# Mutating a nanobody against a bacterial monooxygenase

The target, antibiotic biosynthesis monooxygenase from a Chloroflexota bacterium: MKSSVAEGLYMAEHASIVRLTRFQPASGKRDELIRRLVDGAEGIRELEGCFGAQICTVRENPDVIVAISRWASQAAVDNFLRTTEAQRAEVAKLTATPPSVEHLISAT

The starting nanobody: QVQLVESGGGLVQAEGSLRLSCLVSGDTSGLYVAGWYRQAPGKQREFVARIIFDTRTSYADSVRGRFTISKDNSKKTLYLQMGSLQPEDTAVYYCRLTRRRDYWGQGTQVTVSS

Co-folded model of the target and the binder:
């Protein structure tokens, strides 16, 4: 027993997946890393199924940069990963450690 | 700073083809979003085609299947191959890079005669 109205409202209100990536810049690479990520986010926002992308610094830990992106589905995330593989490899060269990734699912 | 120069416009018969070029010079870092727009007389500027991360393309419904956007990074050139042209395609065509800094070319006129 499933209401099509309730299902439609749920899908319209929330991204199915939030991708959160934490970066630690290599020495001397912080500004370049931020620039690359901000420019990349502009392209990511144009990808099918992206509801938004944002690059943040962390007030409590200024050495950490966070990329947040919101996606309609796993298929949209998979397409993003395929499309940006080369860019993400170049970004990784600017980091001191491998970027950490979490895929967050809406609790509601 | 980035400069964009469109070329390849002109007068062409209906059902004809034309290839527009957009030569990009200057600092090309952050060129992940590139596209073509057009403005017909008496209309607002409208989206035509976009290429993202050198691989992902999208098109306005009115041109899908007739136009192809492509990019040659070695020549720093964005292309729009236009086929099956109709009088309704008559417009000034502009190339555009990155929405954040909003670089536009000066435009090139395309006129399609019936």
């Amino acid at each position: 027993m499933k209401s099509s109205v309730a299902e439609g409202l749920y899908m319209a209100e929330h991204a199915s997946i939030v991708r959160l990536t934490r970066f630690q810049p290599a020495s001397g690479k912080r500004d370049e890393l931020i620039r690359r990520l901000v420019d990349g986010a502009e392209g990511i926002r144009e990808l099918e199924g992206c509801f938004g992308a944002q690059i943040c610094t962390v007030r409590e830990n200024p050495d950490v940069i966070v990329a947040i992106s919101r996606w309609a589905s796993q298929a949209a995330v998979d397409n993003f990963l395929r499309t940006t593989e080369a860019q993400r490899a170049e970004v990784a060269k600017l980091t001191a450690t491998p970027p950490s990734v979490e895929h967050l699912i809406s609790a509601t | 700073q980035v400069q964009l120069v469109e070329s390849g416009g002109g007068l062409v018969q209906a059902e004809g083809s034309l290839r527009l070029s957009c030569l990009v010079s200057g600092d090309t870092s952050g060129l992940y979003v590139a596209g073509w727009y057009r403005q017909a007389p008496g209309k607002q500027r409208e989206f035509v085609a976009r290429i993202i991360f050198d691989t992902r393309t999208s098109y306005a419904d009115s041109v899908r299947g007739r136009f192809t956007i492509s990019k040659d990074n070695s020549k720093k050139t964005l292309y729009l191959q236009m086929g099956s042209l109709q009088p309704e395609d008559t417009a000034v065509y502009y190339c555009r890079l990155t929405r954040r800094r909003d670089y536009w070319g000066q435009g090139t006129q395309v006129t399609v005669s019936s």

The site was mostly helical, spanning target residues R35 to L47 and a second stretch around T83 and Q87. The binder's R100 and R50 formed salt bridges with the acidic D39 and E46, while its F53 lay against target G43, I44, L47, T83, T84 and Q87.

All structures and binding outcomes here were computed, not measured. Numbering runs sequentially along each chain rather than by an antibody scheme, and every mutation was in the binder.

## Trial 1: Y32W + R50K + R56I + R100S

Predicted affinity for Y32W + R50K + R56I + R100S went down from the start. Binder Y32 had rested against target D39, G40 and Q87, R56 had hydrogen-bonded to N79, and R50 and R100 had paired with acids. The variant could not be placed reliably, and no single mutation could be blamed.

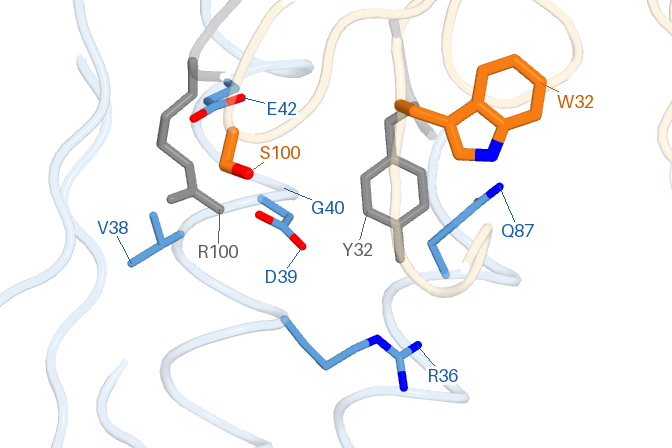
R100S and Y32W near target D39, G40, E42 and Q87, with old side chains gray, new ones orange and target residues blue. Only one of the repeated predictions is pictured each time, with dashes for its possible hydrogen bonds; the description keeps to bonds found in a majority of the models.

## Trial 2: Y32K + T55Y

For Y32K + T55Y, modelled affinity fell relative to the starting design. A flexible cation replaced the ring beside target D39 and G40, and a bulky ring replaced a threonine that grazed T83. The binding position became uncertain, so a nearby acid evidently did not guarantee a home for lysine.

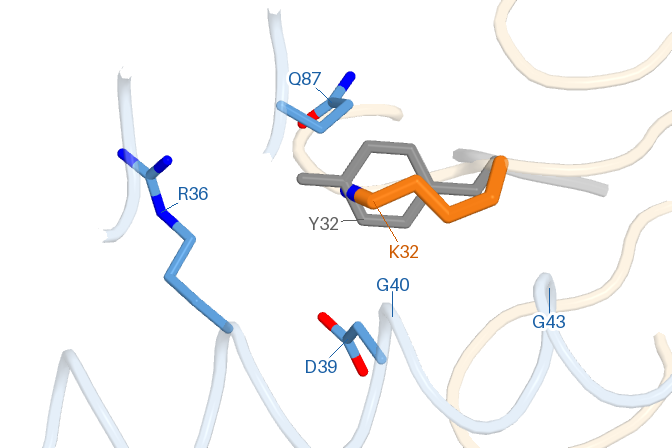
Y32K with target D39, G40 and Q87.

## Trial 3: S29E + T98L

The predicted effect of S29E + T98L on binding was favorable, and both were carried forward. In CDR1, serine had only brushed target D39, whereas glutamate formed a salt bridge with R36, despite the like charge of target E32 nearby. L98 gave up threonine's hydrogen bond to target E42, and binder R56 and R99 lost theirs to N79 and E42. The new charge pair may have outweighed those losses, though it was not tested alone.

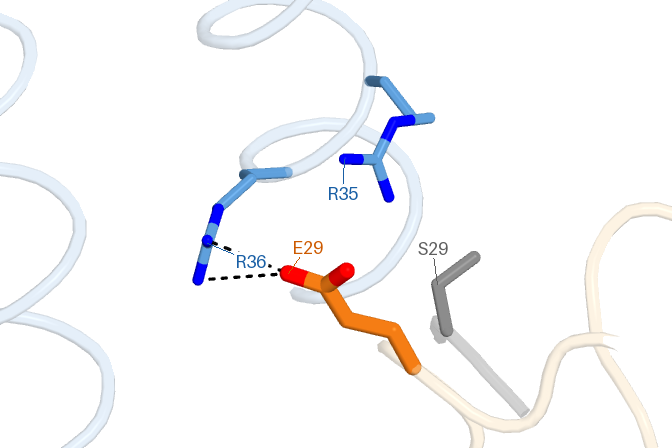
S29E with target R35 and R36.

## Trial 4: R56G + R100A

Computed affinity for R56G + R100A dropped below the best design so far. Glycine kept little of R56's contact with target L47 and T83, and binder F53 also lost L47. Alanine surrendered R100's salt bridge to target D39 and backbone hydrogen bond to E42, a plausible cost on this acidic surface.

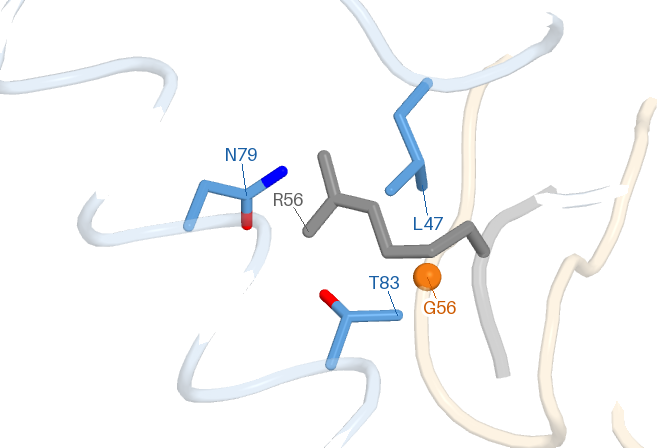
R56G with target L47, N79 and T83.

## Trial 5: R56K + R100F

For R56K + R100F, expected affinity fell sharply. Lysine preserved the charge at binder position 56, but phenylalanine could not replace R100's salt bridge with target D39. Without a dependable model of the complex, that explanation remained tentative.

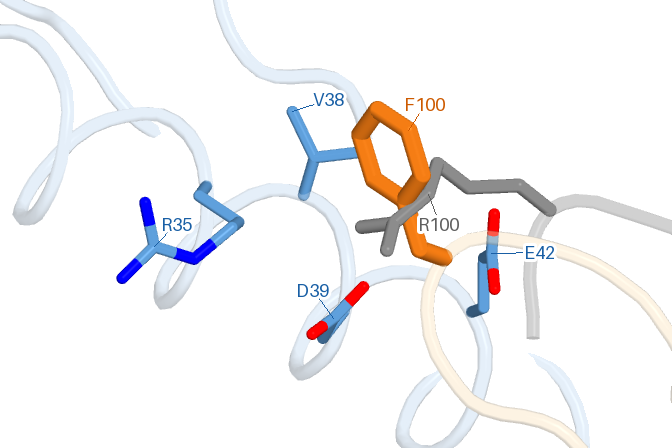
R100F with target R35, D39 and E42.

## Trial 6: R56V

R56V had a favorable predicted effect on binding and joined the best design so far. Arginine had leaned against target L47 and T83, while valine touched only T83. A compact side chain that can meet threonine's methyl group may have sufficed here, although the contacts alone did not explain the gain.

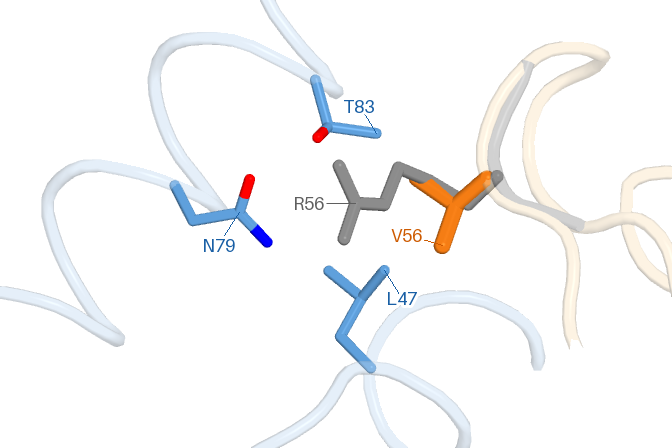
R56V with target L47, N79 and T83.

## Trial 7: Y32S + R50L + T55V + V56L

Predicted affinity for Y32S + R50L + T55V + V56L went down steeply. The binder lost its ring against target D39, G40 and Q87 and its salt bridge to E46, while the residues beside T83 changed too. No trustworthy arrangement emerged to separate these effects.

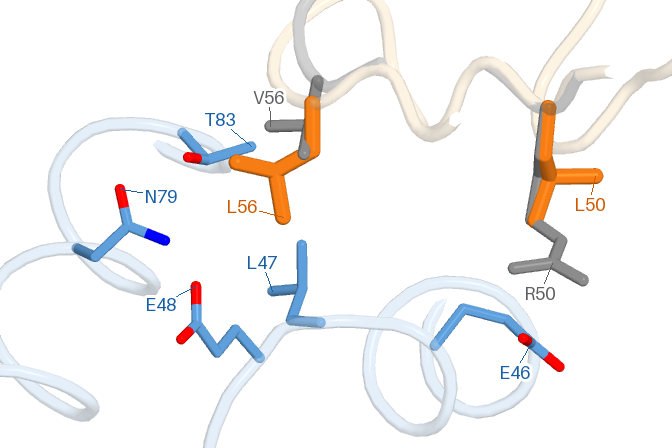
V56L and R50L, laid onto the earlier design's pose, with target E46, L47 and T83.

## Trial 8: G30H + V33I

For G30H + V33I, modelled affinity fell against the best design so far. Histidine hydrogen-bonded to target R36, where glycine had merely skimmed D39, and binder R99 gained a salt bridge to D39. Isoleucine met target E42 and G43 instead of valine's partner, E46. That shift may have mattered, but the added polar contacts made the decline hard to explain.

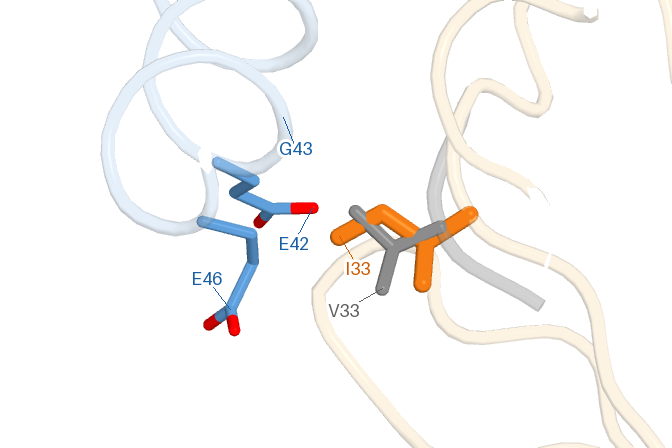
V33I with target E42, G43 and E46.

## Trial 9: Y32L + I52Y + F53Y + R100H

The computed effect of Y32L + I52Y + F53Y + R100H was strongly unfavorable, and the binder's placement was unclear. I52 and F53 had both lain over target G43, where the lack of a side chain allows a close approach. Tyrosines might have crowded it, but Y32's ring and R100's salt bridge to D39 were removed as well.

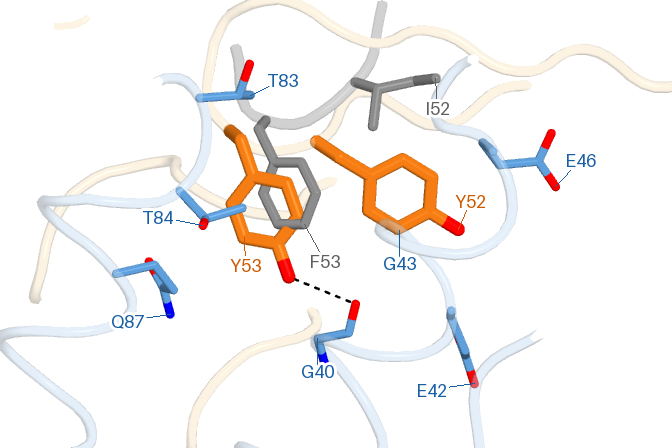
F53Y and I52Y with target G40, G43, E46, T83 and Q87.

## Trial 10: S58E

Predicted affinity for S58E went down markedly. Serine had made no steady contact, while glutamate just reached target E46, and binder E29 lost a salt bridge, by then modelled with target R35. Repulsion between the glutamates at binder 58 and target 46 was conceivable, but so faint a contact hardly explained so large a drop.

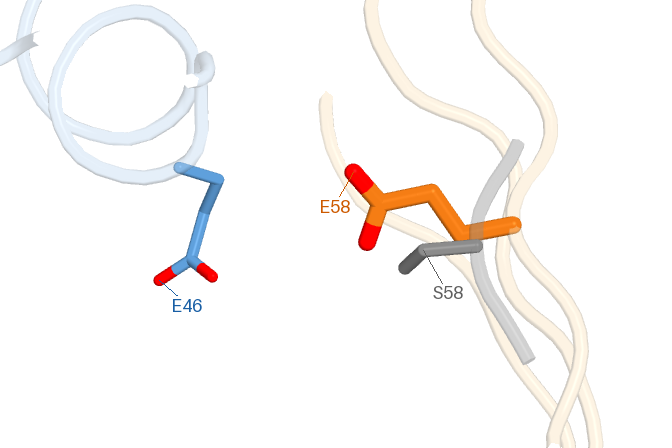
S58E with target E46.

## Trial 11: T28V + G30N + S58E + R99Y

For T28V + G30N + S58E + R99Y, predicted affinity rose greatly, and all were carried forward. Asparagine's amide hydrogen-bonded to target D39, which glycine had only skimmed. Tyrosine lightly touched D39 and E42, where R99 had pressed against D39. Position 28 stayed free of steady contacts, and E58 again grazed target E46. Elsewhere, binder F53 gained contact with G40, and E29 came near the like-charged D39.

The new hydrogen bond was a plausible contributor, but was not isolated. S58E had lost on its own, so it was either offset here or behaved differently in this company.

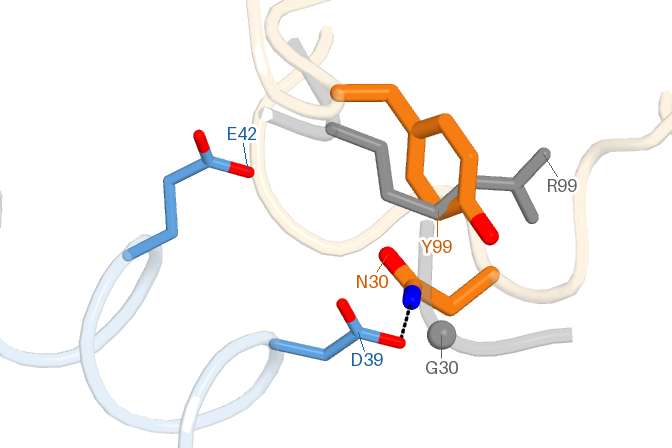
R99Y and G30N with target D39 and E42.

## Trial 12: D54Y + L98F

D54Y + L98F had a very unfavorable modelled effect on binding. Tyrosine lost aspartate's hydrogen bond to target Q87 and found no lasting partner, while phenylalanine lay against E42 as leucine had. Binder I52 lost target L47, and R100 gained a salt bridge to E42. The missing Q87 bond was a likely cost.

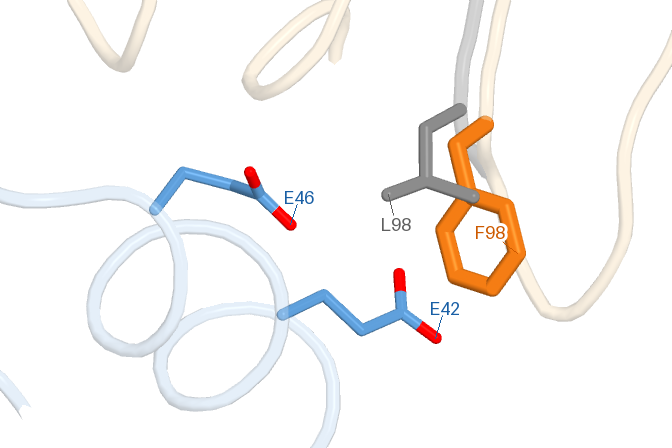
L98F with target E42 and E46.

## Trial 13: V33L + R100H

Expected affinity for V33L + R100H went down. Leucine extended valine's contact with target E46 to E42 and G43. Histidine kept the backbone hydrogen bond to E42, but offered D39 a hydrogen bond in place of a salt bridge. Being mostly neutral, it probably suited that acid less well than arginine.

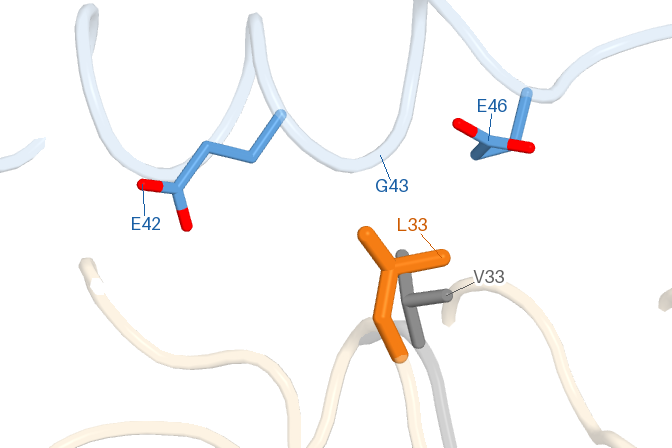
V33L with target E42, G43 and E46.

## Trial 14: F53Y + D54E

For F53Y + D54E, computed affinity fell far below the best design so far. Tyrosine hydrogen-bonded to the backbone of target G40 but lost L47, which binder V56 picked up, while I52 lost G43. Glutamate kept aspartate's charge yet missed target Q87, suggesting that length mattered at position 54.

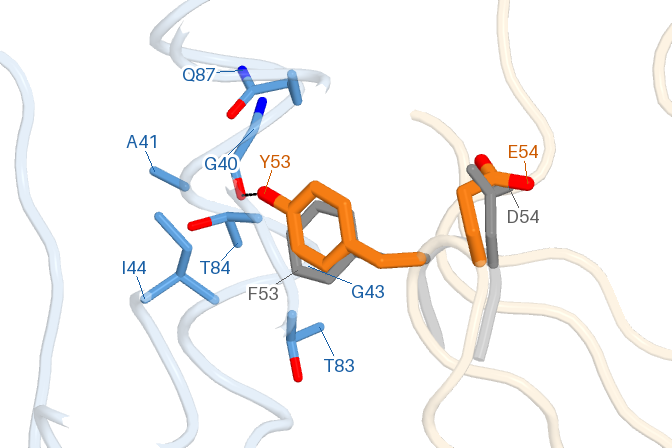
F53Y and D54E with target G40, G43, I44, T83 and Q87.

## Trial 15: V33R + I52K

The predicted effect of V33R + I52K was heavily unfavorable, with no credible bound arrangement. Valine had rested on target E46, and isoleucine on G43, E46 and L47. Long cations might seem to suit an acidic helix, but these positions apparently needed a close nonpolar fit.

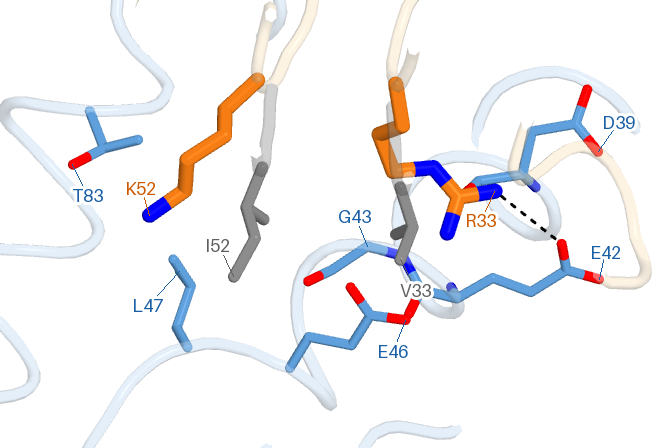
V33R and I52K with target E42, G43, E46 and L47.

## Trial 16: R50G + Y99E

Modelled affinity for R50G + Y99E went down sharply, and the binder's position was left in doubt. R50 had held target E46 through a salt bridge, a backbone hydrogen bond and close packing. Glycine removed that side chain, while glutamate added negative charge where Y99 had skirted target D39 and E42. Either could have hurt.

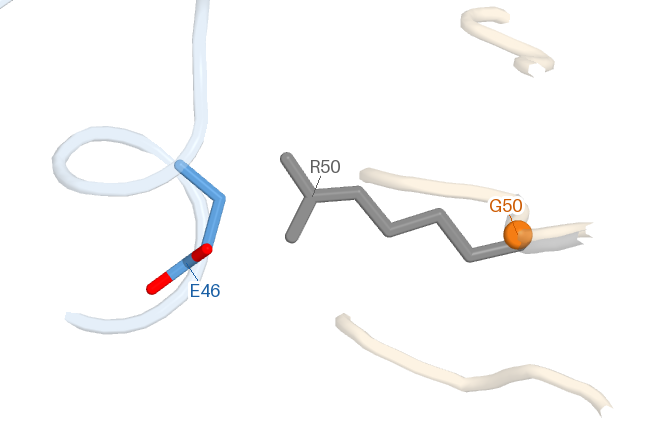
R50G, laid onto the earlier design's pose, with target E46.

## Trial 17: V33S + I52L

For V33S + I52L, predicted affinity fell a long way. Serine scarcely reached valine's partner, target E46. Leucine kept E46 and L47 but lost G43, and binder F53 lost G40. Even modest changes in shape seemed to loosen the fit along this helix.

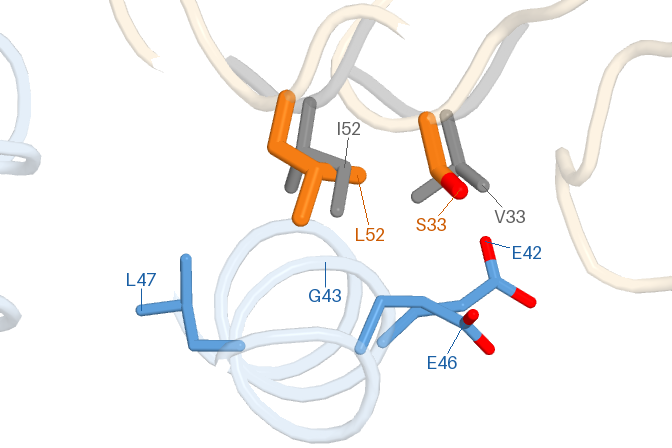
I52L and V33S with target E42, G43, E46 and L47.

## What the predictions favored

The best design overall came from trial 11 and carried T28V + S29E + G30N + R56V + S58E + T98L + R99Y. Its interface was modelled with confidence, and its predicted binding was far better than the start's.

Its sequence: QVQLVESGGGLVQAEGSLRLSCLVSGDVENLYVAGWYRQAPGKQREFVARIIFDTVTEYADSVRGRFTISKDNSKKTLYLQMGSLQPEDTAVYYCRLLYRRDYWGQGTQVTVSS

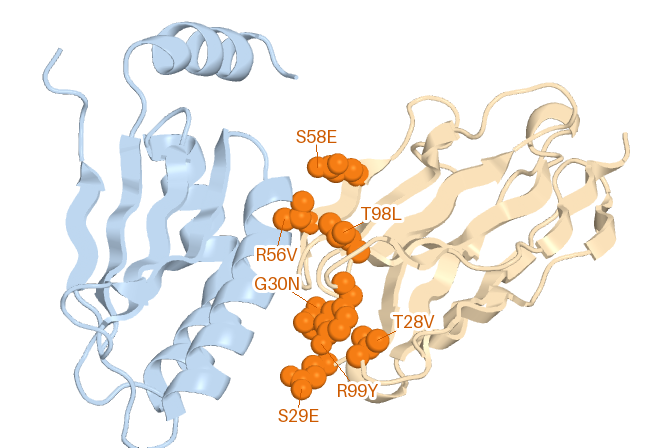
The whole final complex, with the target pale blue, the binder pale orange and side chains that differ from the start as orange spheres.

The predictions favored arginines at binder positions 50 and 100, facing target E46 and D39. Around them, they favored an acid at 29 for target R35 or R36, asparagine at 30 for D39, and the short aspartate at 54 for Q87.

For packing, they favored binder Y32 over target D39 and G40, V33 against E46, I52 across G43 and L47, and F53 between the G40 to L47 stretch and T83, T84 and Q87. Valine suited position 56 beside target T83, and leucine was accommodated at 98 beside E42.

The changes to avoid, by these predictions, were removing either anchoring arginine, replacing Y32 or D54, reshaping or charging positions 33, 52 and 53, and adding S58E alone. Most of these warnings came from combined mutations, so they were less certain for any single position.